# Mutational analysis of an antibody Fv designed against CutA1

The target is the divalent ion tolerance protein CutA1 from Pararhodospirillum photometricum. Its site comprises two helical segments and an adjoining loop.

Target sequence: MVLGGRSTSPPTPPVPLPRPWLLLCPGFADTGRRWYEAQGDVSMTQCRLVYMTAASEEEARRLGAVLVGERLAACVNVLGPMRSIYTWDGVVRDEPEVAFLAKTTEAKVPALQARILELHSYDCPCVVVLPIVDGAPAFLDWVAASV

Starting Fv: VH: DVQLQESGPSLVKPSQTLSLTCSVTGDSVTSGSWSWIRKFPGNRLEYMGYVYSNGKIKYNPSLKSRISITRDTSKNQYYLDLNSVTTEDTATYYCANLDLDYWGQGTLVTVSA VL: DIVLTQSPATLSVTPGNSVSLSCRASQSIVFLLHWYQQKSHESPRLLIKAASERASGIPSRFSGSGSGTDFTLSINSVETEDFGMYFCQQDYSTIYTFGGGTKLEIK

This is the structural model for those sequences.
Amino acid sequence: MVLGGRSTSPPTPPVPLPRPWLLLCPGFADTGRRWYEAQGDVSMTQCRLVYMTAASEEEARRLGAVLVGERLAACVNVLGPMRSIYTWDGVVRDEPEVAFLAKTTEAKVPALQARILELHSYDCPCVVVLPIVDGAPAFLDWVAASV
Amino acid sequence: DVQLQESGPSLVKPSQTLSLTCSVTGDSVTSGSWSWIRKFPGNRLEYMGYVYSNGKIKYNPSLKSRISITRDTSKNQYYLDLNSVTTEDTATYYCANLDLDYWGQGTLVTVSA
Amino acid sequence: DIVLTQSPATLSVTPGNSVSLSCRASQSIVFLLHWYQQKSHESPRLLIKAASERASGIPSRFSGSGSGTDFTLSINSVETEDFGMYFCQQDYSTIYTFGGGTKLEIK
Repeated sequence: MVLGGRSTSPPTPPVPLPRPWLLLCPGFADTGRRWYEAQGDVSMTQCRLVYMTAASEEEARRLGAVLVGERLAACVNVLGPMRSIYTWDGVVRDEPEVAFLAKTTEAKVPALQARILELHSYDCPCVVVLPIVDGAPAFLDWVAASV
Repeated sequence: DVQLQESGPSLVKPSQTLSLTCSVTGDSVTSGSWSWIRKFPGNRLEYMGYVYSNGKIKYNPSLKSRISITRDTSKNQYYLDLNSVTTEDTATYYCANLDLDYWGQGTLVTVSA
Repeated sequence: DIVLTQSPATLSVTPGNSVSLSCRASQSIVFLLHWYQQKSHESPRLLIKAASERASGIPSRFSGSGSGTDFTLSINSVETEDFGMYFCQQDYSTIYTFGGGTKLEIK
């Protein structure tokens, strides 16, 4: 039984194992659900934050208006100009862009992604989905009711 | 700062290809996104198509079998080709940026025998 | 296609009076409606973007309002340089469309 490969000089105390990560992985204790489904309060918020970028503020506002108008998002926040540093075709690029966020539900994400891909100026646009693990109940209810 | 100027023939015969050039100054043709618009007799405006800075193109579906928009980086120009023209293609043709806040002066193209 | 219907087709006004021009969309375009002015022998000029935002250099006598399907361009105290054609344009759809225009002329 290998309890730790702890290499101790006589005065060095044992290093305790970190315990929080064991509690964060309930899927390994499987109660008939997958890990992310078993965390009901975390996965039971149906809301999603969608991070996106666009070539201009005008594009971000247009895409945001379409998403809200078609009830694919409850709201869109256009955050403003930023710099994107990335490698494309073997070259590190430094380009101005505009970041924007949509608040929506898990059920609407596939349609939101498809609509962005249709309208976006880029062939491979940034559309990244993040969970909303918690929030003010009335606000989350409003998000769900608005889509 | 951005300036656009159309050039090309003012008279084209039916069934020929209408070819127009837009010369861009004050911006690179590959840094901006660019449009072609036309205005018919009777003041009707039609958005013909546009090219994004990355080269992605969108055409008006009513024209998509006849229209081509291309760019030449070395000359800092972009082009409109409209195939198989008829007298109904008689219009003033404008180049503009995508957001339509910079326009060329316009060029009248008459299609007649 | 999204159809933009402008009314009236022609509007006659004495300078100094105020006018309103209407643009109606065949479906909701949220606030993605833009207004242009075109004077004789000139290129179109952007007046109002996103229903209500004056473009740079546009006098404050021009204002826009509306959302969804019904939009209005208002001109307070029309000046002689304001006569010409006015167009609305939407960029909600993949291919943009224009309204049929309103001609503003001296009464």

Binder residues carry the prefix H: (heavy) or L: (light) and are numbered sequentially along each chain; target residues have no prefix. Initially, the light chain meets the helix spanning Arg61 to Glu70, while CDR-H2 meets Glu118, His120 and Ser121. All structures and outcomes come from computational prediction and assessment of the interface, not from measurement. Each mutant is built on and compared with the baseline, the best design so far.

## 1. H:Lys58

H:lysine 58, which hydrogen-bonds to the Glu118 backbone, is mutated to proline. The mutation is predicted to be neutral, and the baseline stands. Proline makes no lasting contact and the Fv shifts, suggesting that this bond is dispensable here.

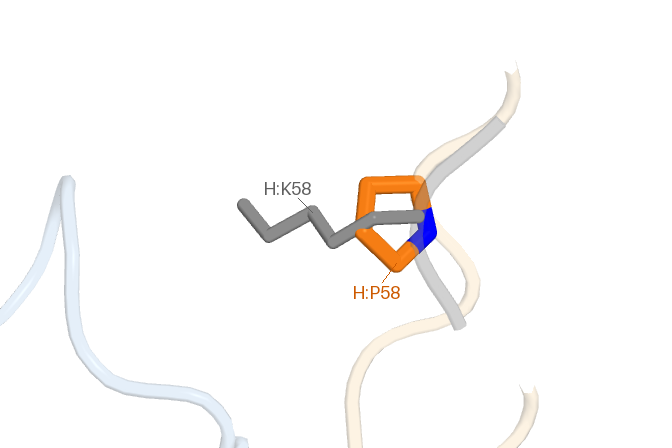
H:lysine 58 to proline in overlay; close-ups show old side chains in gray, new ones in orange and any target residues in blue. Each close-up shows one of several predicted models, with close polar atoms joined by dashes; a bond that most other predictions lack is treated as absent in the text.

## 2. H:Lys56 and L:Thr94

This mutant combines H:lysine 56 to arginine with L:threonine 94 to leucine. The lysine hydrogen-bonds to the His120 backbone; the threonine grazes Arg62, Glu118 and Leu119. Predicted binding is stronger, and both mutations enter the baseline.

H:Arg56 bonds to the His120 and Tyr122 backbones, lies against Tyr122 and Asp123, and forms a salt bridge with Asp123. L:Leu94 rests on Leu119. Arginine's multiple hydrogen-bond donors and leucine's nonpolar surface may both help.

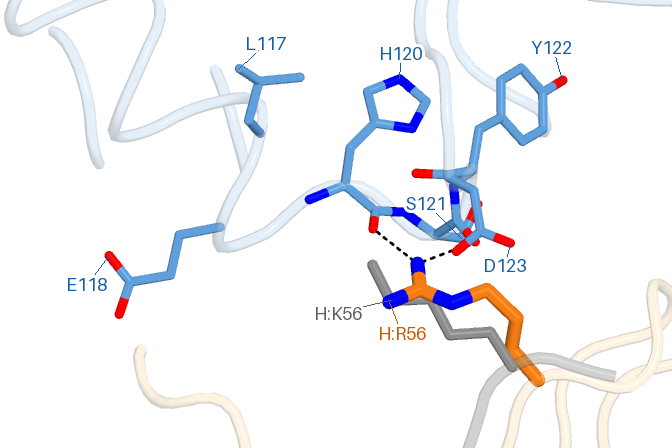
H:lysine 56 to arginine, with Leu117, Glu118 and His120 through Asp123.

## 3. L:Phe31, L:Leu32 and L:Glu53

The mutations are L:phenylalanine 31 to valine, L:leucine 32 to phenylalanine and L:glutamate 53 to methionine. The first two original residues cover Ala65, the leucine also meets Arg62, and the glutamate pairs with Arg61. Predicted binding is much weaker, and no reliable complex emerges. Altered packing and the missing negative charge are both plausible causes.

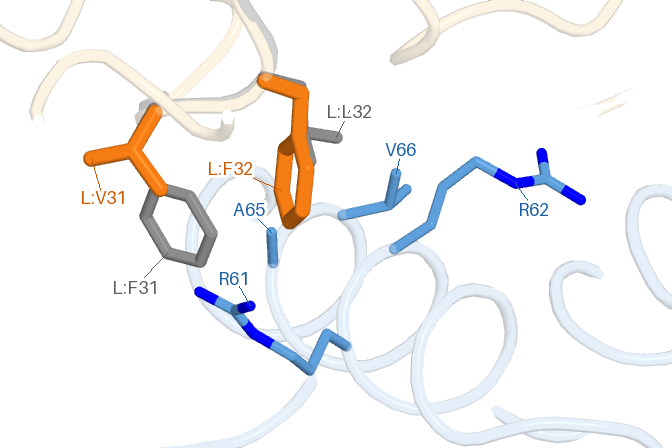
Overlay of L:leucine 32 to phenylalanine and L:phenylalanine 31 to valine, with Arg61, Arg62, Ala65 and Val66.

## 4. H:Arg56, L:Val30 and L:Leu32

H:arginine 56 to asparagine accompanies L:valine 30 to tyrosine and L:leucine 32 to alanine. The arginine holds the target loop, while both light-chain residues contact Ala65. The set is predicted to be strongly deleterious, leaving the Fv's placement uncertain. Asparagine and alanine may be too short, or tyrosine too bulky.

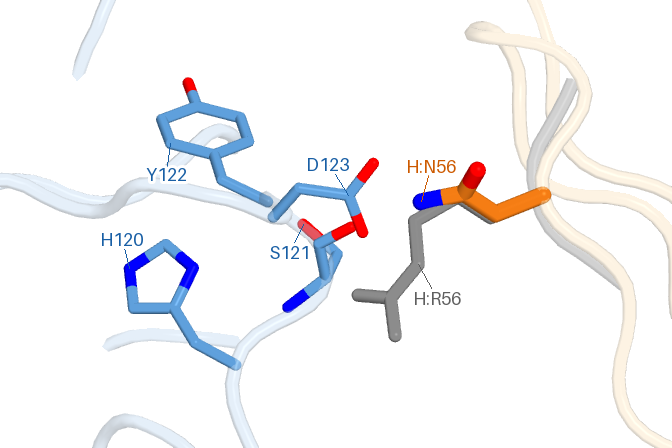
Overlay of H:arginine 56 to asparagine, with His120 through Asp123.

## 5. H:Leu98

H:leucine 98, a CDR-H3 residue without persistent target contact, is mutated to asparagine. Predicted binding is weaker. Asparagine also stays clear of the target, but the Fv moves and H:Arg56 loses its packing against Asp123, suggesting an indirect effect.

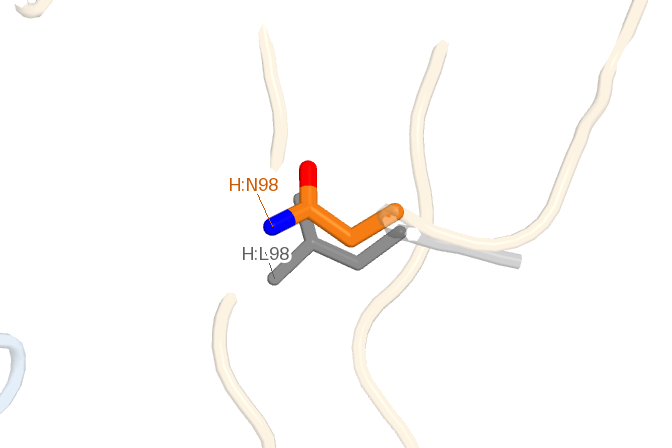
H:leucine 98 to asparagine.

## 6. H:Ser33, L:Ala51 and L:Asp91

This mutant carries H:serine 33 to aspartate, L:alanine 51 to threonine and L:aspartate 91 to tyrosine. Only L:Asp91 consistently touches the target, at Arg62. The combination is predicted to be beneficial and becomes the baseline.

L:Tyr91 lies against Arg62, and its backbone and that of L:Ser93 gain hydrogen bonds to this residue. H:Asp99 no longer presses against the like-charged Glu58, while H:Asp33 and L:Thr51 make no stable contact. The aromatic ring may help seat Arg62, although this mutant does not isolate its effect.

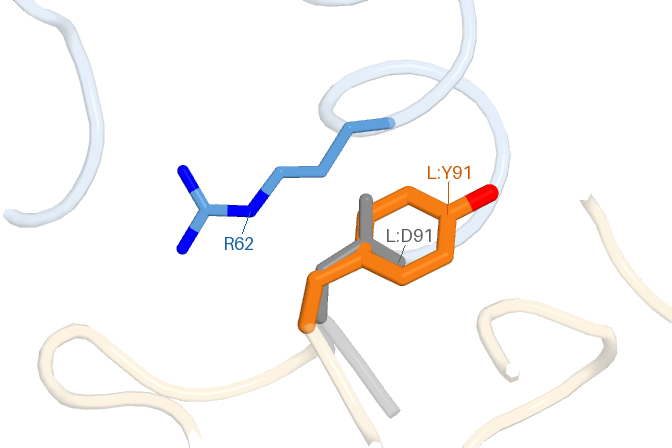
L:aspartate 91 to tyrosine, with Arg62.

## 7. L:Phe31, L:Glu53 and L:Tyr92

The mutations are L:phenylalanine 31 to tyrosine, L:glutamate 53 to tryptophan and L:tyrosine 92 to asparagine. L:Phe31 touches Ala65 and L:Glu53 pairs with Arg61; L:Tyr92 covers Val66 and Glu70 and hydrogen-bonds to Glu70 and Arg62. Predicted binding is far weaker, with no dependable binding mode. Removing the acid or the L:Tyr92 ring could be responsible.

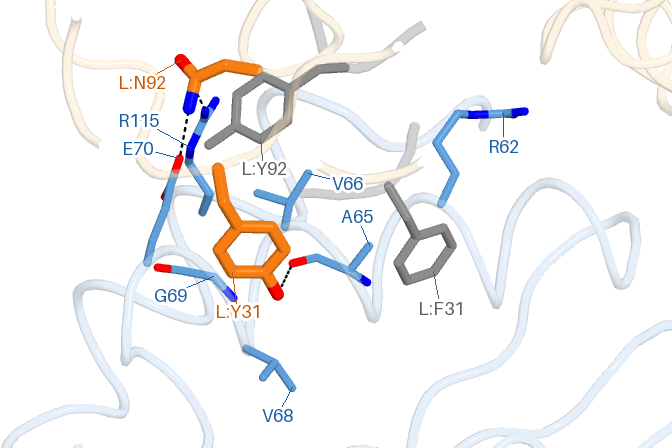
L:tyrosine 92 to asparagine and L:phenylalanine 31 to tyrosine, with Arg62, Ala65, Val66 and Glu70.

## 8. H:Ile57

H:isoleucine 57 to threonine alters a CDR-H2 residue with no sustained target contact. The mutation is predicted to be deleterious. Threonine adds no contact, and neighboring H:Arg56 loses its bond to Ser121 and its packing against Ser121 and Tyr122. Isoleucine may help position the arginine.

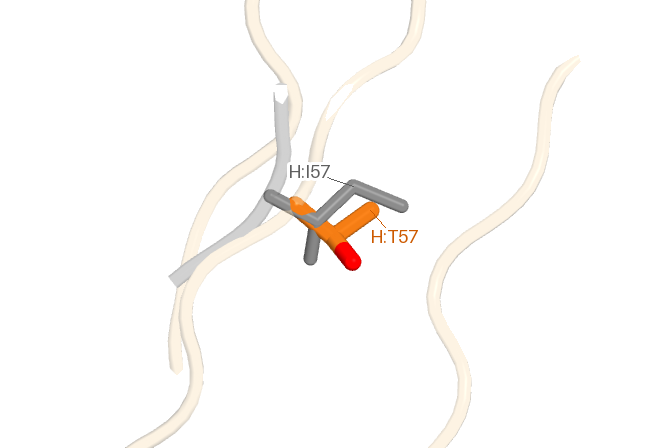
Overlay of H:isoleucine 57 to threonine.

## 9. H:Tyr52, H:Arg56 and L:Tyr91

H:tyrosine 52 to asparagine joins H:arginine 56 to serine and L:tyrosine 91 to serine. The original residues contact Ser121, His120 through Asp123, and Arg62, respectively. Predicted binding is much weaker.

In a shifted complex, H:Asn52 bonds to the Ser121 backbone and H:Ser56 to Asp123. However, the Asp123 salt bridge and the L:Ser93 bond to Arg62 disappear, and H:Asp33 approaches the like-charged Glu59. The new hydrogen bonds apparently cannot compensate.

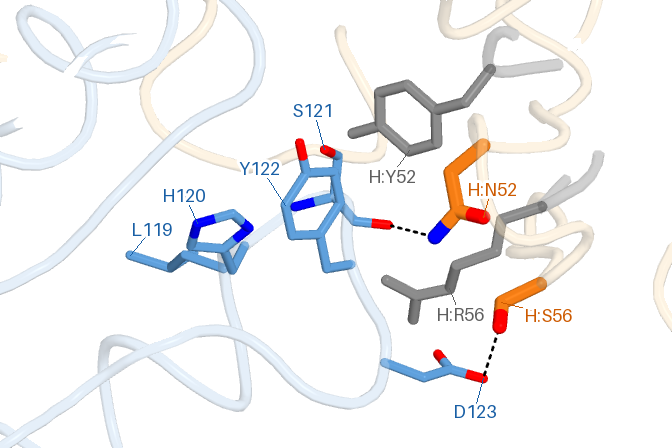
H:arginine 56 to serine and H:tyrosine 52 to asparagine, with Leu119 through Asp123.

## 10. L:Val30

L:valine 30, which sits against Ala65 from CDR-L1, is mutated to methionine. This is predicted to be strongly deleterious. Methionine reaches Val66 and Gly69 instead, and L:Tyr92 loses its packing against Glu70. Although new hydrogen bonds form elsewhere, to Glu58 and Arg115, a compact side chain seems to fit this helix better.

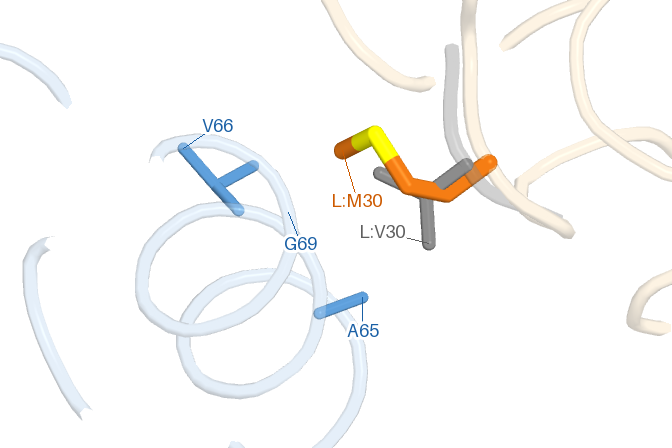
L:valine 30 to methionine, with Ala65, Val66 and Gly69.

## 11. H:Asn54

H:asparagine 54, now only brushing Ser121 and Tyr122, is mutated to glycine. Predicted binding is stronger, and glycine joins the baseline. It makes no lasting contact itself, but H:Arg56 trades a bond to the Ser121 backbone for one to that of Leu117, and H:Lys58 bonds to the Glu118 backbone. Glycine's flexibility may let CDR-H2 settle more favorably.

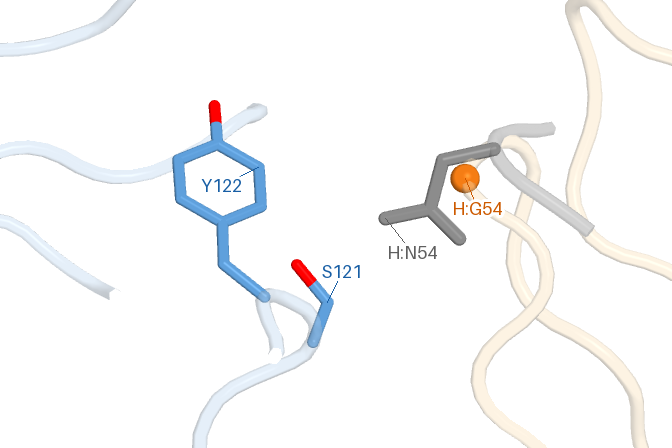
H:asparagine 54 to glycine, with Ser121 and Tyr122.

## 12. H:Arg56 and L:Tyr92

H:arginine 56 to histidine is paired with L:tyrosine 92 to alanine. The arginine engages Leu117, His120, Tyr122 and Asp123; the tyrosine engages Val66 and Glu70. The pair is predicted to be highly deleterious, and the Fv cannot be placed reliably. Both smaller side chains probably give up important contacts.

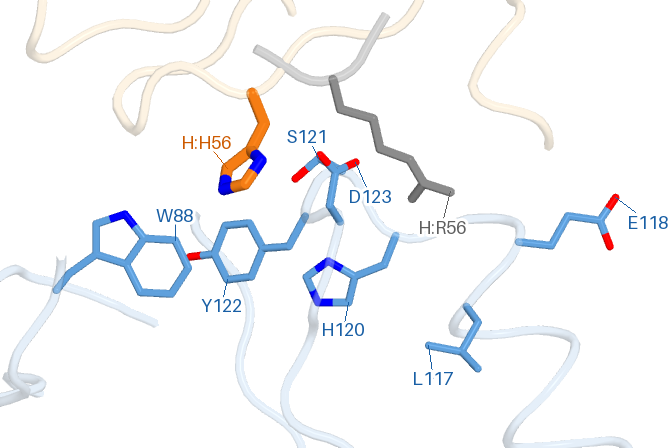
H:arginine 56 to histidine, with Leu117, Glu118 and His120 through Asp123.

## 13. L:Tyr91

L:tyrosine 91, the CDR-L3 residue lying against Arg62, is mutated to serine. Predicted binding is far weaker. Serine scarcely reaches Arg62, both backbone bonds to that residue vanish, and the Fv shifts, pairing L:Lys49 with Glu58. This single mutation suggests that the ring organizes the contacts around Arg62.

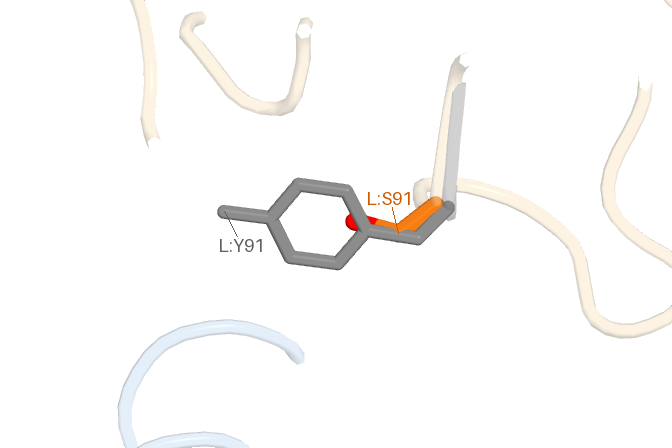
Overlay of L:tyrosine 91 to serine.

## 14. H:Tyr52, L:Val30 and L:Leu94

The mutations are H:tyrosine 52 to asparagine, L:valine 30 to alanine and L:leucine 94 to threonine. The tyrosine contacts Ser121 and the valine Ala65, while the leucine now only skims Arg62, Glu118 and Leu119. The set is predicted to be strongly deleterious.

H:Asn52 bonds to the Ser121 backbone, L:Ala30 and L:Thr94 make marginal contacts, and H:Lys58 loses its bond to Glu118. Reduced packing is a likely cause.

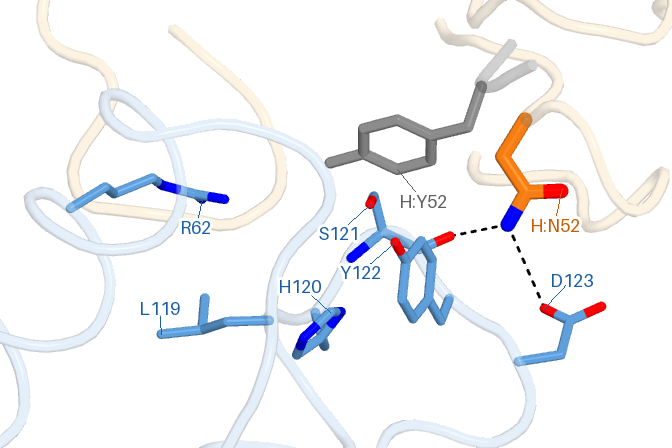
H:tyrosine 52 to asparagine, with Arg62 and Leu119 through Asp123.

## 15. H:Arg56, H:Lys58 and L:Tyr91

This mutant combines H:arginine 56 to valine, H:lysine 58 to tyrosine and L:tyrosine 91 to aspartate. The original residues hold the target loop, Glu118 and Arg62, respectively. Predicted binding is much weaker.

Both heavy-chain positions disengage as the Fv moves. L:Asp91 still touches Arg62, but L:Ser93 loses its bond there and H:Asp99 nears Glu58. Lost bonds and charge repulsion may both contribute.

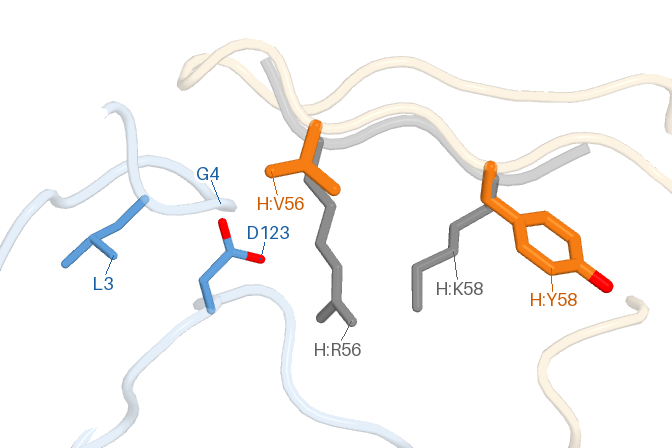
Overlay of H:arginine 56 to valine and H:lysine 58 to tyrosine, with Leu3, Gly4 and Asp123.

## 16. L:Leu32 and L:Tyr96

L:leucine 32 to phenylalanine accompanies L:tyrosine 96 to glutamate. The leucine rests on Arg62 and Ala65; the tyrosine grazes Arg62. The pair is predicted to be strongly deleterious and yields no trustworthy complex. Phenylalanine may crowd the helix, or glutamate may disturb CDR-L3.

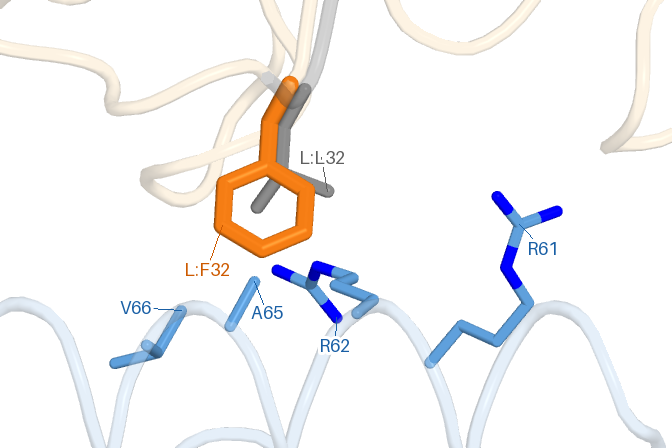
Overlay of L:leucine 32 to phenylalanine, with Arg61, Arg62, Ala65 and Val66.

## Resulting design and site preferences

The best design retains mutants 2, 6 and 11, carrying H:Asp33, H:Gly54, H:Arg56, L:Thr51, L:Tyr91 and L:Leu94. Its interface is confidently modelled, and predicted binding is much stronger than at the start.

Final Fv: VH: DVQLQESGPSLVKPSQTLSLTCSVTGDSVTSGDWSWIRKFPGNRLEYMGYVYSGGRIKYNPSLKSRISITRDTSKNQYYLDLNSVTTEDTATYYCANLDLDYWGQGTLVTVSA VL: DIVLTQSPATLSVTPGNSVSLSCRASQSIVFLLHWYQQKSHESPRLLIKATSERASGIPSRFSGSGSGTDFTLSINSVETEDFGMYFCQQYYSLIYTFGGGTKLEIK

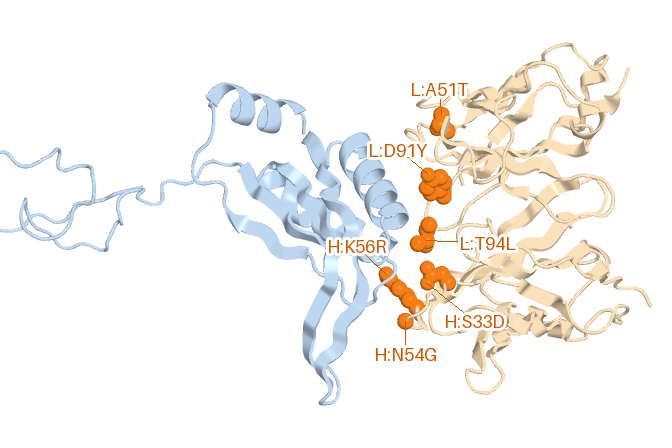
The final complex, with the target in pale blue, the Fv in pale orange and mutated side chains as orange spheres.

At the target loop, the predictions favor a long, cationic hydrogen-bond donor, H:Arg56, which reaches both the backbone and Asp123. H:Gly54 and H:Ile57 appear to support it, while H:Tyr52 covers Ser121. Along the helix, they favor aromatic L:Tyr91 against Arg62, L:Tyr92 across Val66 and Glu70, nonpolar L:Val30, L:Phe31 and L:Leu32 around Ala65, and acidic L:Glu53 opposite Arg61. Among these contact residues, only L:Val30 and L:Tyr91 are tested alone; the other preferences are inferred from combined mutations.

The predictions argue against lengthening L:Val30, trading large contact residues for small polar ones, and placing polar side chains at H:Ile57 or H:Leu98, even though neither consistently touches the target.